# A nanobody against a DUF3192 protein from Segatella buccae

The target is a DUF3192 domain-containing protein from *Segatella buccae*, possibly represented here by a single domain. The site spans several strands, the N-terminal loop and part of a helix, mixing hydrophobic and charged side chains. All structures and outcomes here are computed, with binding judged from predicted interfaces rather than experiments.

Target sequence: MSRFAREPVKLGMTKSEVVAKMGTPFRTDTYMEGEKHIDVLYYKENLRVGVTPYDVTTTLLFEDGILKSIKQDDKLLQENSVKVDIDKK

Starting nanobody: EVQLVESGGGLVRAGGSLRLSCAASLRFDPNRVHIMGWFRQDPGKEREFVAAISWRSGLISYPDSVKGRFTISKDNARNAVYLQMNNLKPEDTAVYYCAVQPLLLDGAAVVRYWGQGTQVTVSS

Here is the predicted structure of the unmutated complex.
């Protein structure tokens, strides 16, 4: 079950509020775009859809500390990583 | 809120085919992951997973019991998913439910939305 589906993150939240809800992001990018301070927080989750594991990345873009964009992408979790762990048993 | 309307159920002989359709009342946000799919239920049992597709990526999942016989697909323009069921067996008899689970809800608790169900009956 995705953390973002259980503990909703919504536009307008501060970066502190999001980190308090979701914990430490996997990756953070910080830069200036004109006069705006941009932070991008990346969260990575494993999600099962039926029996198939998916890797879901949620990308959160903050302008001047305020959440302005939420984007999600999913891909098939690499089966070799899962298979190797199972085969070692 | 999302409303799901199922159609395409019915009575068919073993070995036959049916195509189920499920239309959603809302267009999904293309920047978010929504998992849409089908479950089925025998009386007195829990709902059993049948097929799922990610609206964002198009990635598909089936259990072994239907793999090779059932095909899920989506139609972005019609905001719908389909379940093509081939080589039907009597054990496929069940009420089939369409479901969608958005992975991010603004200000709301996580829910999975269900259709009303459509009966599929496979006779010997």
């Amino acid at each position: 079950m995705s953390r973002f589906a259980r503990e909703p993150v919504k536009l307008g939240m501060t970066k502190s509020e999001v980190v308090a809800k979701m914990g430490t992001p996997f990756r953070t990018d910080t830069y200036m775009e004109g006069e705006k301070h941009i932070d991008v927080l990346y969260y990575k989750e494993n999600l099962r859809v039926g029996v198939t594991p998916y890797d879901v990345t949620t990308t959160l873009l903050f302008e001047d500390g305020i959440l302005k964009s939420i984007k999600q992408d999913d891909k098939l979790l690499q089966e070799n990583s899962v298979k190797v762990d199972i085969d070692k048993k | 809120e999302v409303q799901l309307v199922e159609s395409g159920g019915g009575l068919v002989r073993a070995g036959g085919s049916l195509r189920l359709s499920c239309a959603a009342s809302l267009r999904f946000d293309p920047n978010r992951v929504h998992i849409m799919g089908w479950f089925r239920q025998d009386p007195g049992k829990e709902r059993e997973f049948v097929a799922a597709i990610s609206w964002r990526s198009g990635l598909i999942s089936y259990p072994d019991s239907v793999k090779g016989r059932f095909t899920i697909s989506k139609d972005n323009a019609r905001n719908a998913v389909y379940l093509q069921m081939n080589n039907l067996k009597p054990e496929d008899t069940a009420v089939y439910y369409c479901a969608v689970q958005p992975l991010l809800l603004d200000g709301a608790a996580v829910v999975r939305y269900w259709g009303q169900g459509t009966q599929v009956t496979v006779s010997s």

Numbering is sequential along each chain, not by an antibody scheme. Every swap is in the nanobody, and each trial is compared with the parent sequence, the best design so far.

## Trial 1: Leu26Trp and Gly107Arg

Leu26Trp in CDR1 and Gly107Arg in CDR3 together improve predicted binding. Neither original residue has a steady contact. The broad tryptophan ring lies against the target's Arg3 and Phe4, while the arginine only grazes its Lys21, Met22 and Glu45. Nanobody His34 also gains contact with target Phe4, and the Leu103 backbone hydrogen-bonds to target Gln72. Both swaps are carried forward, their contributions unresolved.

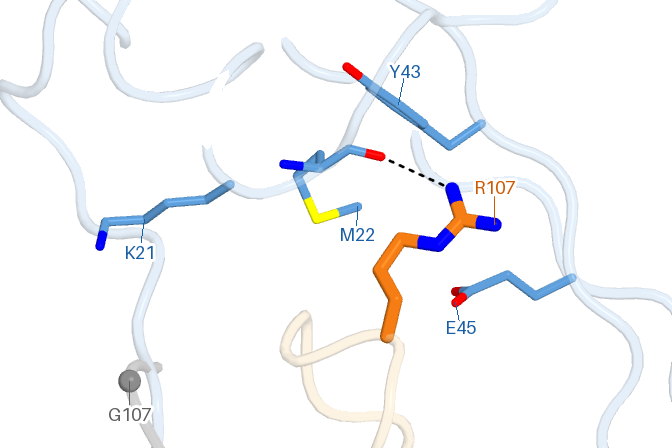
Gly107Arg near target Lys21, Met22 and Glu45, with the old binder laid onto the new pose (old side chain gray, new orange, target blue). The close-ups each come from a single predicted structure, whose polar contacts are dashed; some don't hold up in repeat predictions, and the text doesn't count them.

## Trial 2: Ser54Tyr, Arg56Asn and Leu105Trp

Ser54Tyr and Arg56Asn in CDR2, with Leu105Trp in CDR3, rank far worse and yield no reliable pose. In the parent sequence, Ser54 hydrogen-bonds to target Asp74, Arg56 forms a salt bridge with target Asp73, and Leu105 nestles among the target's Val9, Met22, Thr58 and Ile70. Lost charge or added bulk could be responsible.

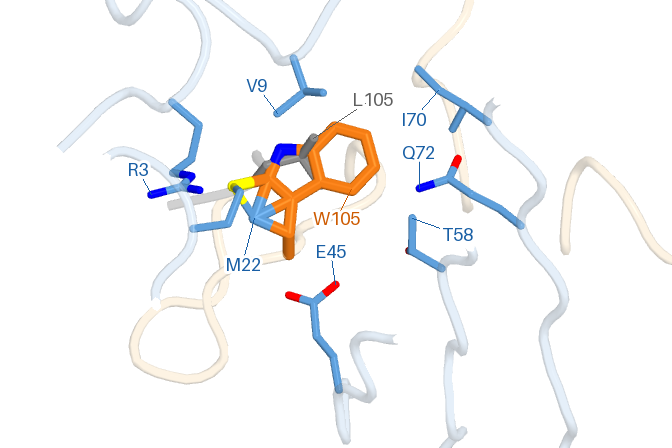
Leu105Trp with target Val9, Met22, Thr58 and Ile70.

## Trial 3: Asn31Tyr

Asn31Tyr in CDR1 underperforms in silico. Both residues touch the target's Lys71 and pair backbone to backbone with its Gln72, so the contacts do not explain the decline.

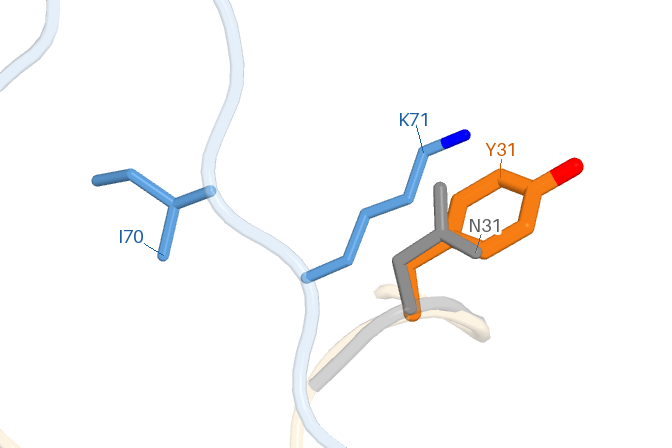
Asn31Tyr beside target Ile70 and Lys71.

## Trial 4: Val33Thr, Ser57Val and Leu105Gly

With Val33Thr in CDR1, Ser57Val in CDR2 and Leu105Gly in CDR3, predicted binding falls sharply and the nanobody cannot be placed confidently. Threonine adds polarity where Val33 meets the target's Val56 and Gln72 to Asp74. Valine lacks the hydroxyl that Ser57 offers target Asp74, and glycine removes the hydrophobic side chain at 105. Any of these could be costly.

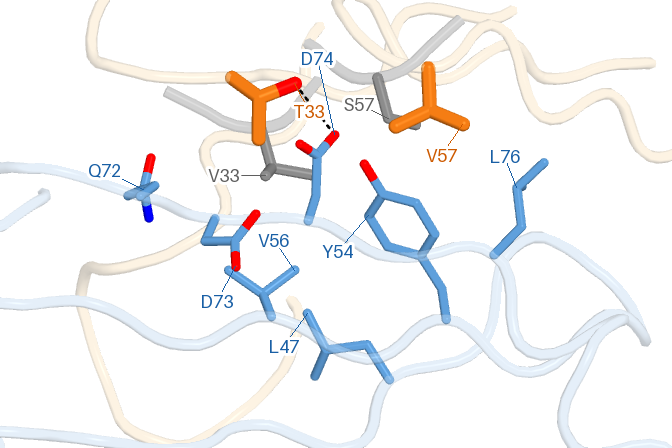
Val33Thr and Ser57Val with target Val56, Gln72, Asp73 and Asp74.

## Trial 5: Pro102Ala, Leu104Phe and Arg112Tyr

The CDR3 swaps Pro102Ala, Leu104Phe and Arg112Tyr rank worse. Alanine keeps proline's contact with target Phe4, and tyrosine, like arginine, merely brushes target Arg48. Phenylalanine rests against the target's Arg3 and Pro8, whereas leucine skimmed its Phe4 and Glu7. Meanwhile nanobody His34 leaves target Phe4, and Arg32 and Leu103 lose their hydrogen bonds to target Gln72, perhaps outweighing the new packing.

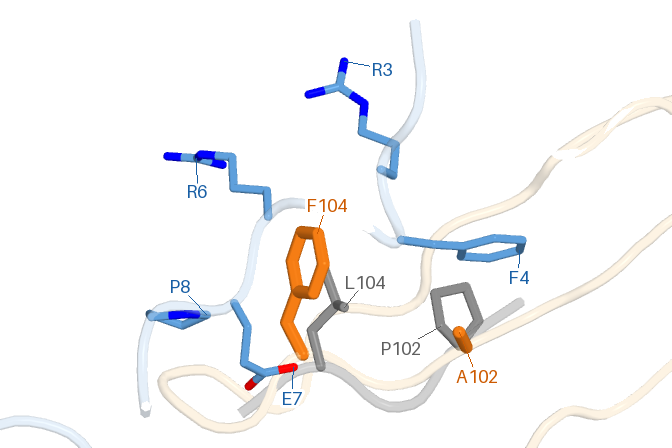
Leu104Phe and Pro102Ala near target Arg3, Phe4, Glu7 and Pro8.

## Trial 6: Leu105Phe

Leu105Phe alone reduces predicted binding. The ring retains the target's Val9, Met22 and Thr58 and reaches its Pro8 and Leu60, but loses Ile70. Hydrogen bonds from nanobody Arg32 and Leu103 to target Gln72 also disappear. This hydrophobic patch apparently accommodates leucine more easily than a rigid ring.

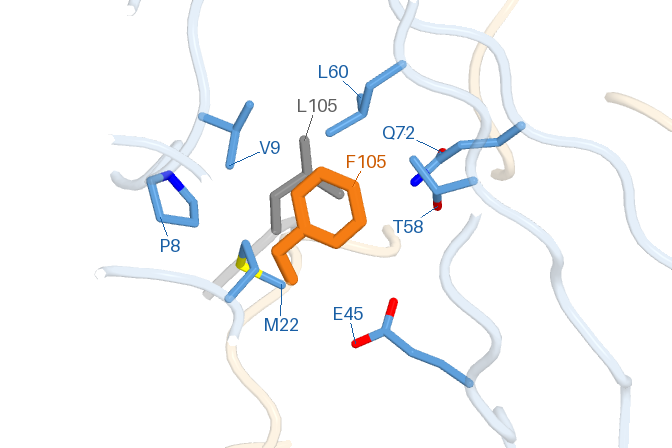
Leu105Phe among target Pro8, Val9, Met22, Thr58 and Leu60.

## Trial 7: Trp26Leu, Ser61Ala and Tyr113Gln

Combining Trp26Leu in CDR1, Ser61Ala in CDR2 and Tyr113Gln in CDR3 gives a far worse rank and an uncertain pose. The swaps remove the ring against target Arg3 and Phe4, the hydroxyl bonded to target Thr52, and a tyrosine that touches target Phe4 and bonds to the target's Ala5 backbone. Their effects cannot be separated here.

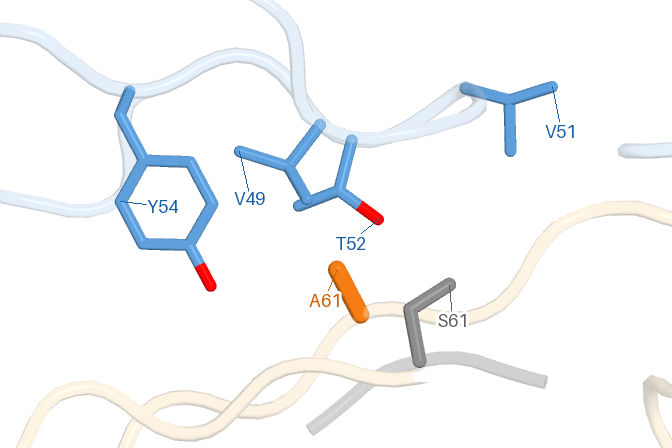
Ser61Ala near target Thr52 and Tyr54.

## Trial 8: Trp26Leu, Pro102Gly and Arg107Gly

Trp26Leu in CDR1, joined by Pro102Gly and Arg107Gly in CDR3, outperforms the parent sequence in silico. Leu26 touches target Arg3 but not Phe4, and Gly107 gives up arginine's faint contacts. Gly102 only grazes target Phe4, where proline packed, and Leu47. Nanobody Phe49 and Val110 gain hydrophobic contacts with target Val49 and Leu47, respectively, although Arg56 loses packing against target Asp73 and Leu103 its bond to target Gln72.

This new parent sequence differs from the start only by Pro102Gly, so that swap accounts for the net gain since then. Glycine's backbone freedom may let CDR3 settle differently.

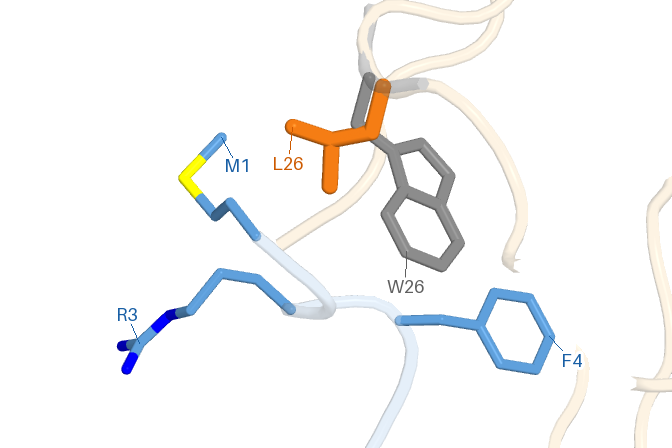
Trp26Leu beside target Met1, Arg3 and Phe4, with the old binder laid onto the new pose.

## Trial 9: Ile35Leu and Ser61Arg

Ile35Leu in CDR1 plus Ser61Arg in CDR2 greatly reduces predicted binding, leaving no dependable pose. Ile35 fits against the target's Leu47, Val49 and Tyr54, where leucine's different branching may be awkward. Arginine may also be too long to replace serine's hydrogen bond to target Thr52.

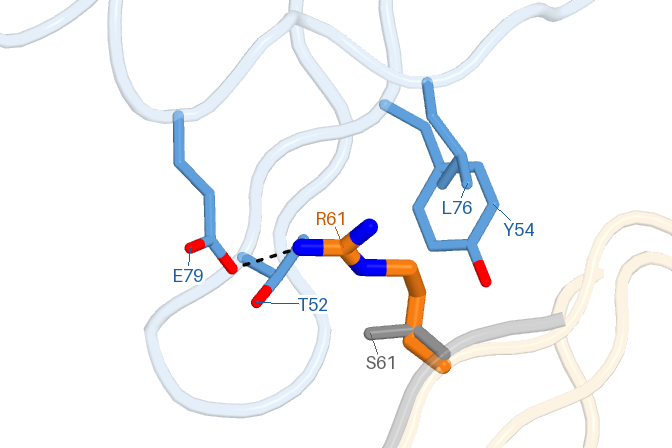
Ser61Arg with target Thr52, Tyr54 and Leu76.

## Trial 10: Leu26Trp

On its own, Leu26Trp ranks worse. Leucine touches target Arg3, but tryptophan now finds no steady partner. The ring's packing in trial 1 seems to depend on the surrounding sequence.

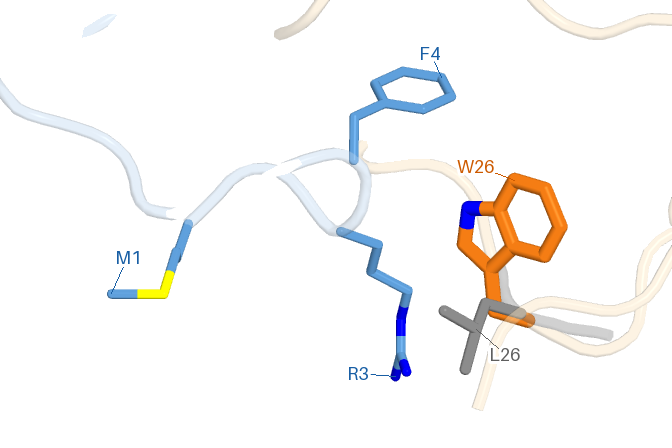
Leu26Trp near target Met1, Arg3 and Phe4.

## Trial 11: Arg27Ser and Asp106Leu

Predicted binding drops steeply with Arg27Ser in CDR1 and Asp106Leu in CDR3. Position 27 has no steady contact either way, while position 106 trades the target's Pro8 for its Lys21 and Met22. That shift may unsettle the loop, but the contacts give no clear cause.

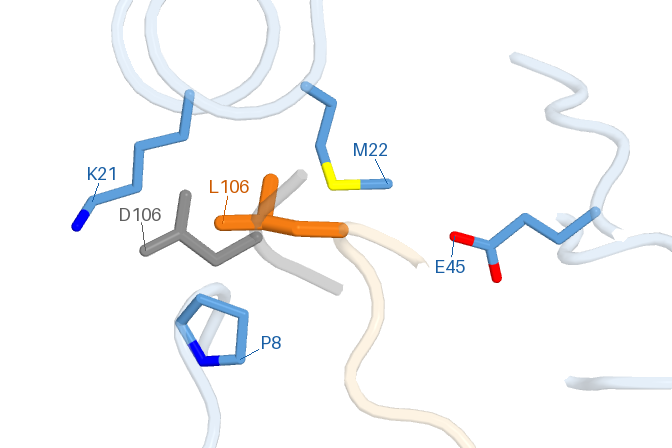
Asp106Leu with target Pro8, Lys21 and Met22.

## Trial 12: Ile35Leu, Gly58Phe and Ala108Asn

Ile35Leu in CDR1, Gly58Phe in CDR2 and Ala108Asn in CDR3 underperform badly in silico, with no trustworthy placement. Gly58 has no steady contact and Ala108 only skims target Glu45, though enlarging either could distort its loop. Ile35Leu, shared with trial 9, again alters the side chain against target Leu47, Val49 and Tyr54, making it a suspect without isolating it.

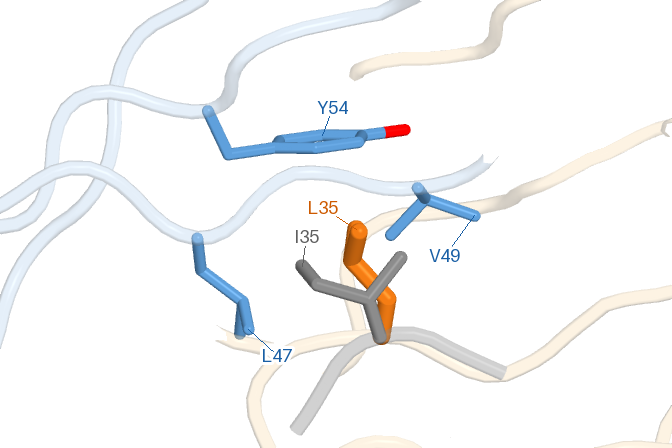
Ile35Leu with target Leu47, Val49 and Tyr54, the variant laid onto the earlier design's pose.

## Trial 13: Leu104Ile

Leu104Ile in CDR3 ranks better. Leucine brushes the target's Ala5, Arg6 and Glu7, whereas isoleucine sits against Glu7. Nanobody Ala52, Arg56 and Gln101 also gain packing with target Val49, Asp73 and Leu47, respectively. Branching close to the backbone may steady the loop, and the swap enters the parent sequence.

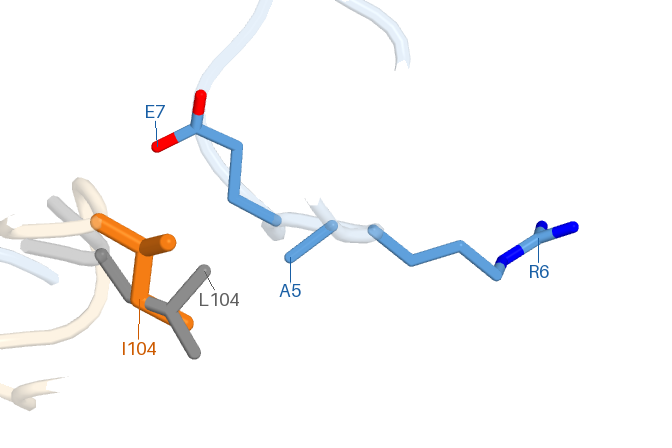
Leu104Ile beside target Ala5, Arg6 and Glu7.

## Trial 14: Arg56Ser, Leu59Ile and Ile104Leu

Arg56Ser and Leu59Ile in CDR2, with Ile104Leu in CDR3, strongly reduce predicted binding. Serine bonds to target Asp74 but forfeits arginine's salt bridge to target Asp73 and bond to the target's Gln72 backbone. Ile59 still touches the target's Lys75 and Leu76, but packing replaces the backbone bond to its Tyr54. Leu104 leaves target Glu7, and neighbouring Leu105 loses its backbone bond there. These losses probably add up.

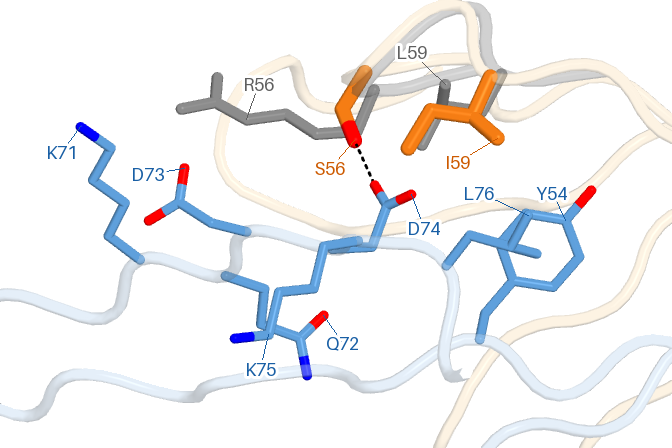
Leu59Ile and Arg56Ser with target Tyr54 and Gln72 to Leu76.

## Trial 15: Asp29Gln, Gln101Asn and Ile104His

The design with Asp29Gln in CDR1 and Gln101Asn and Ile104His in CDR3 ranks far worse. Position 29 loses only a faint touch on target Met1. The shorter Asn101 meets target Val49, giving up glutamine's contact with target Leu47 and bond to the target's Arg48 backbone. His104 leaves target Glu7 and just grazes Arg6 and Pro8. Nanobody Arg32 loses its salt bridge to target Glu7, and Val2 and Phe28 leave target Phe4, suggesting a looser hold on the N-terminal loop.

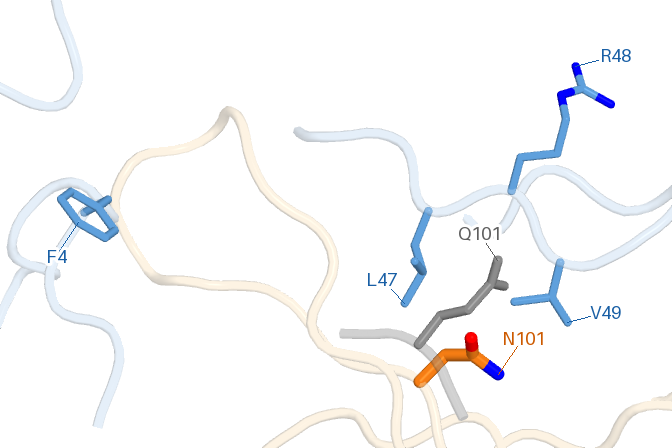
Gln101Asn near target Leu47, Arg48 and Val49.

## Trial 16: His34Tyr, Asp106Tyr and Val111Tyr

His34Tyr in CDR1, with Asp106Tyr and Val111Tyr in CDR3, underperforms in silico. The tyrosines keep the earlier contacts with the target's Phe4, Ala5 and Pro8, and Tyr106 adds its Lys21. However, nanobody Leu103, Leu105 and Ala108 lose interactions with target Leu47, Glu7 and Glu45, respectively. The added bulk may displace CDR3.

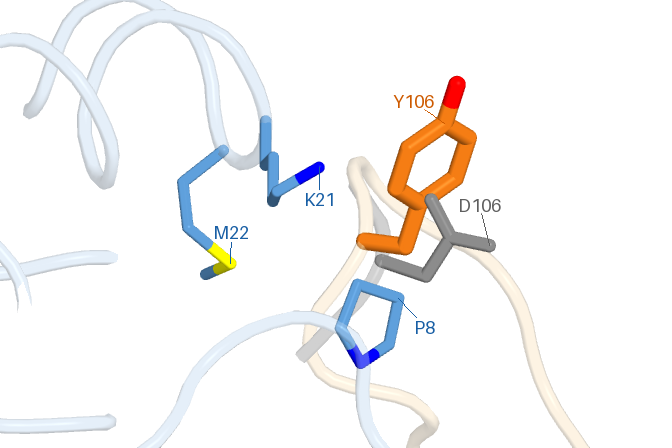
Asp106Tyr with target Pro8, Lys21 and Met22.

## The final design

The best design comes from trial 13 and carries just Pro102Gly and Leu104Ile. It ranks far better than the start, with a confidently predicted interface.

Final nanobody: EVQLVESGGGLVRAGGSLRLSCAASLRFDPNRVHIMGWFRQDPGKEREFVAAISWRSGLISYPDSVKGRFTISKDNARNAVYLQMNNLKPEDTAVYYCAVQGLILDGAAVVRYWGQGTQVTVSS

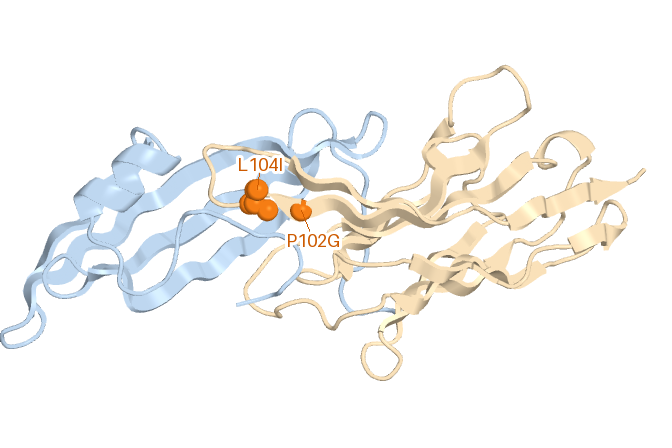
The final complex, with the target pale blue, the binder pale orange and side chains differing from the start as orange spheres.

## What this target wants from a binder

The predictions favor flexible glycine at nanobody position 102, isoleucine at 104 against target Glu7, and leucine at 105 against target Val9, Met22 and Ile70.

The modelled interface also rests on residues never tested singly. Hydrophobic Val33, Ile35 and Leu103 cover the target's strands, while Phe28, His34 and Tyr113 gather around its Phe4. Positive Arg32 and Arg56 pair with target Glu7 and Asp73. Small hydroxyl side chains at 54 and 57 bond to target Asp74, another at 61 bonds to target Thr52, and Gln101 reaches the target's Arg48 backbone.

The predictions argue against aromatic swaps at 31 and 105, and at 26 once Gly102 is present. More tentatively, they discourage reshaping Ile35 or removing the polar partners in CDR2. On this target, extra bulk often makes a new contact while established ones are lost.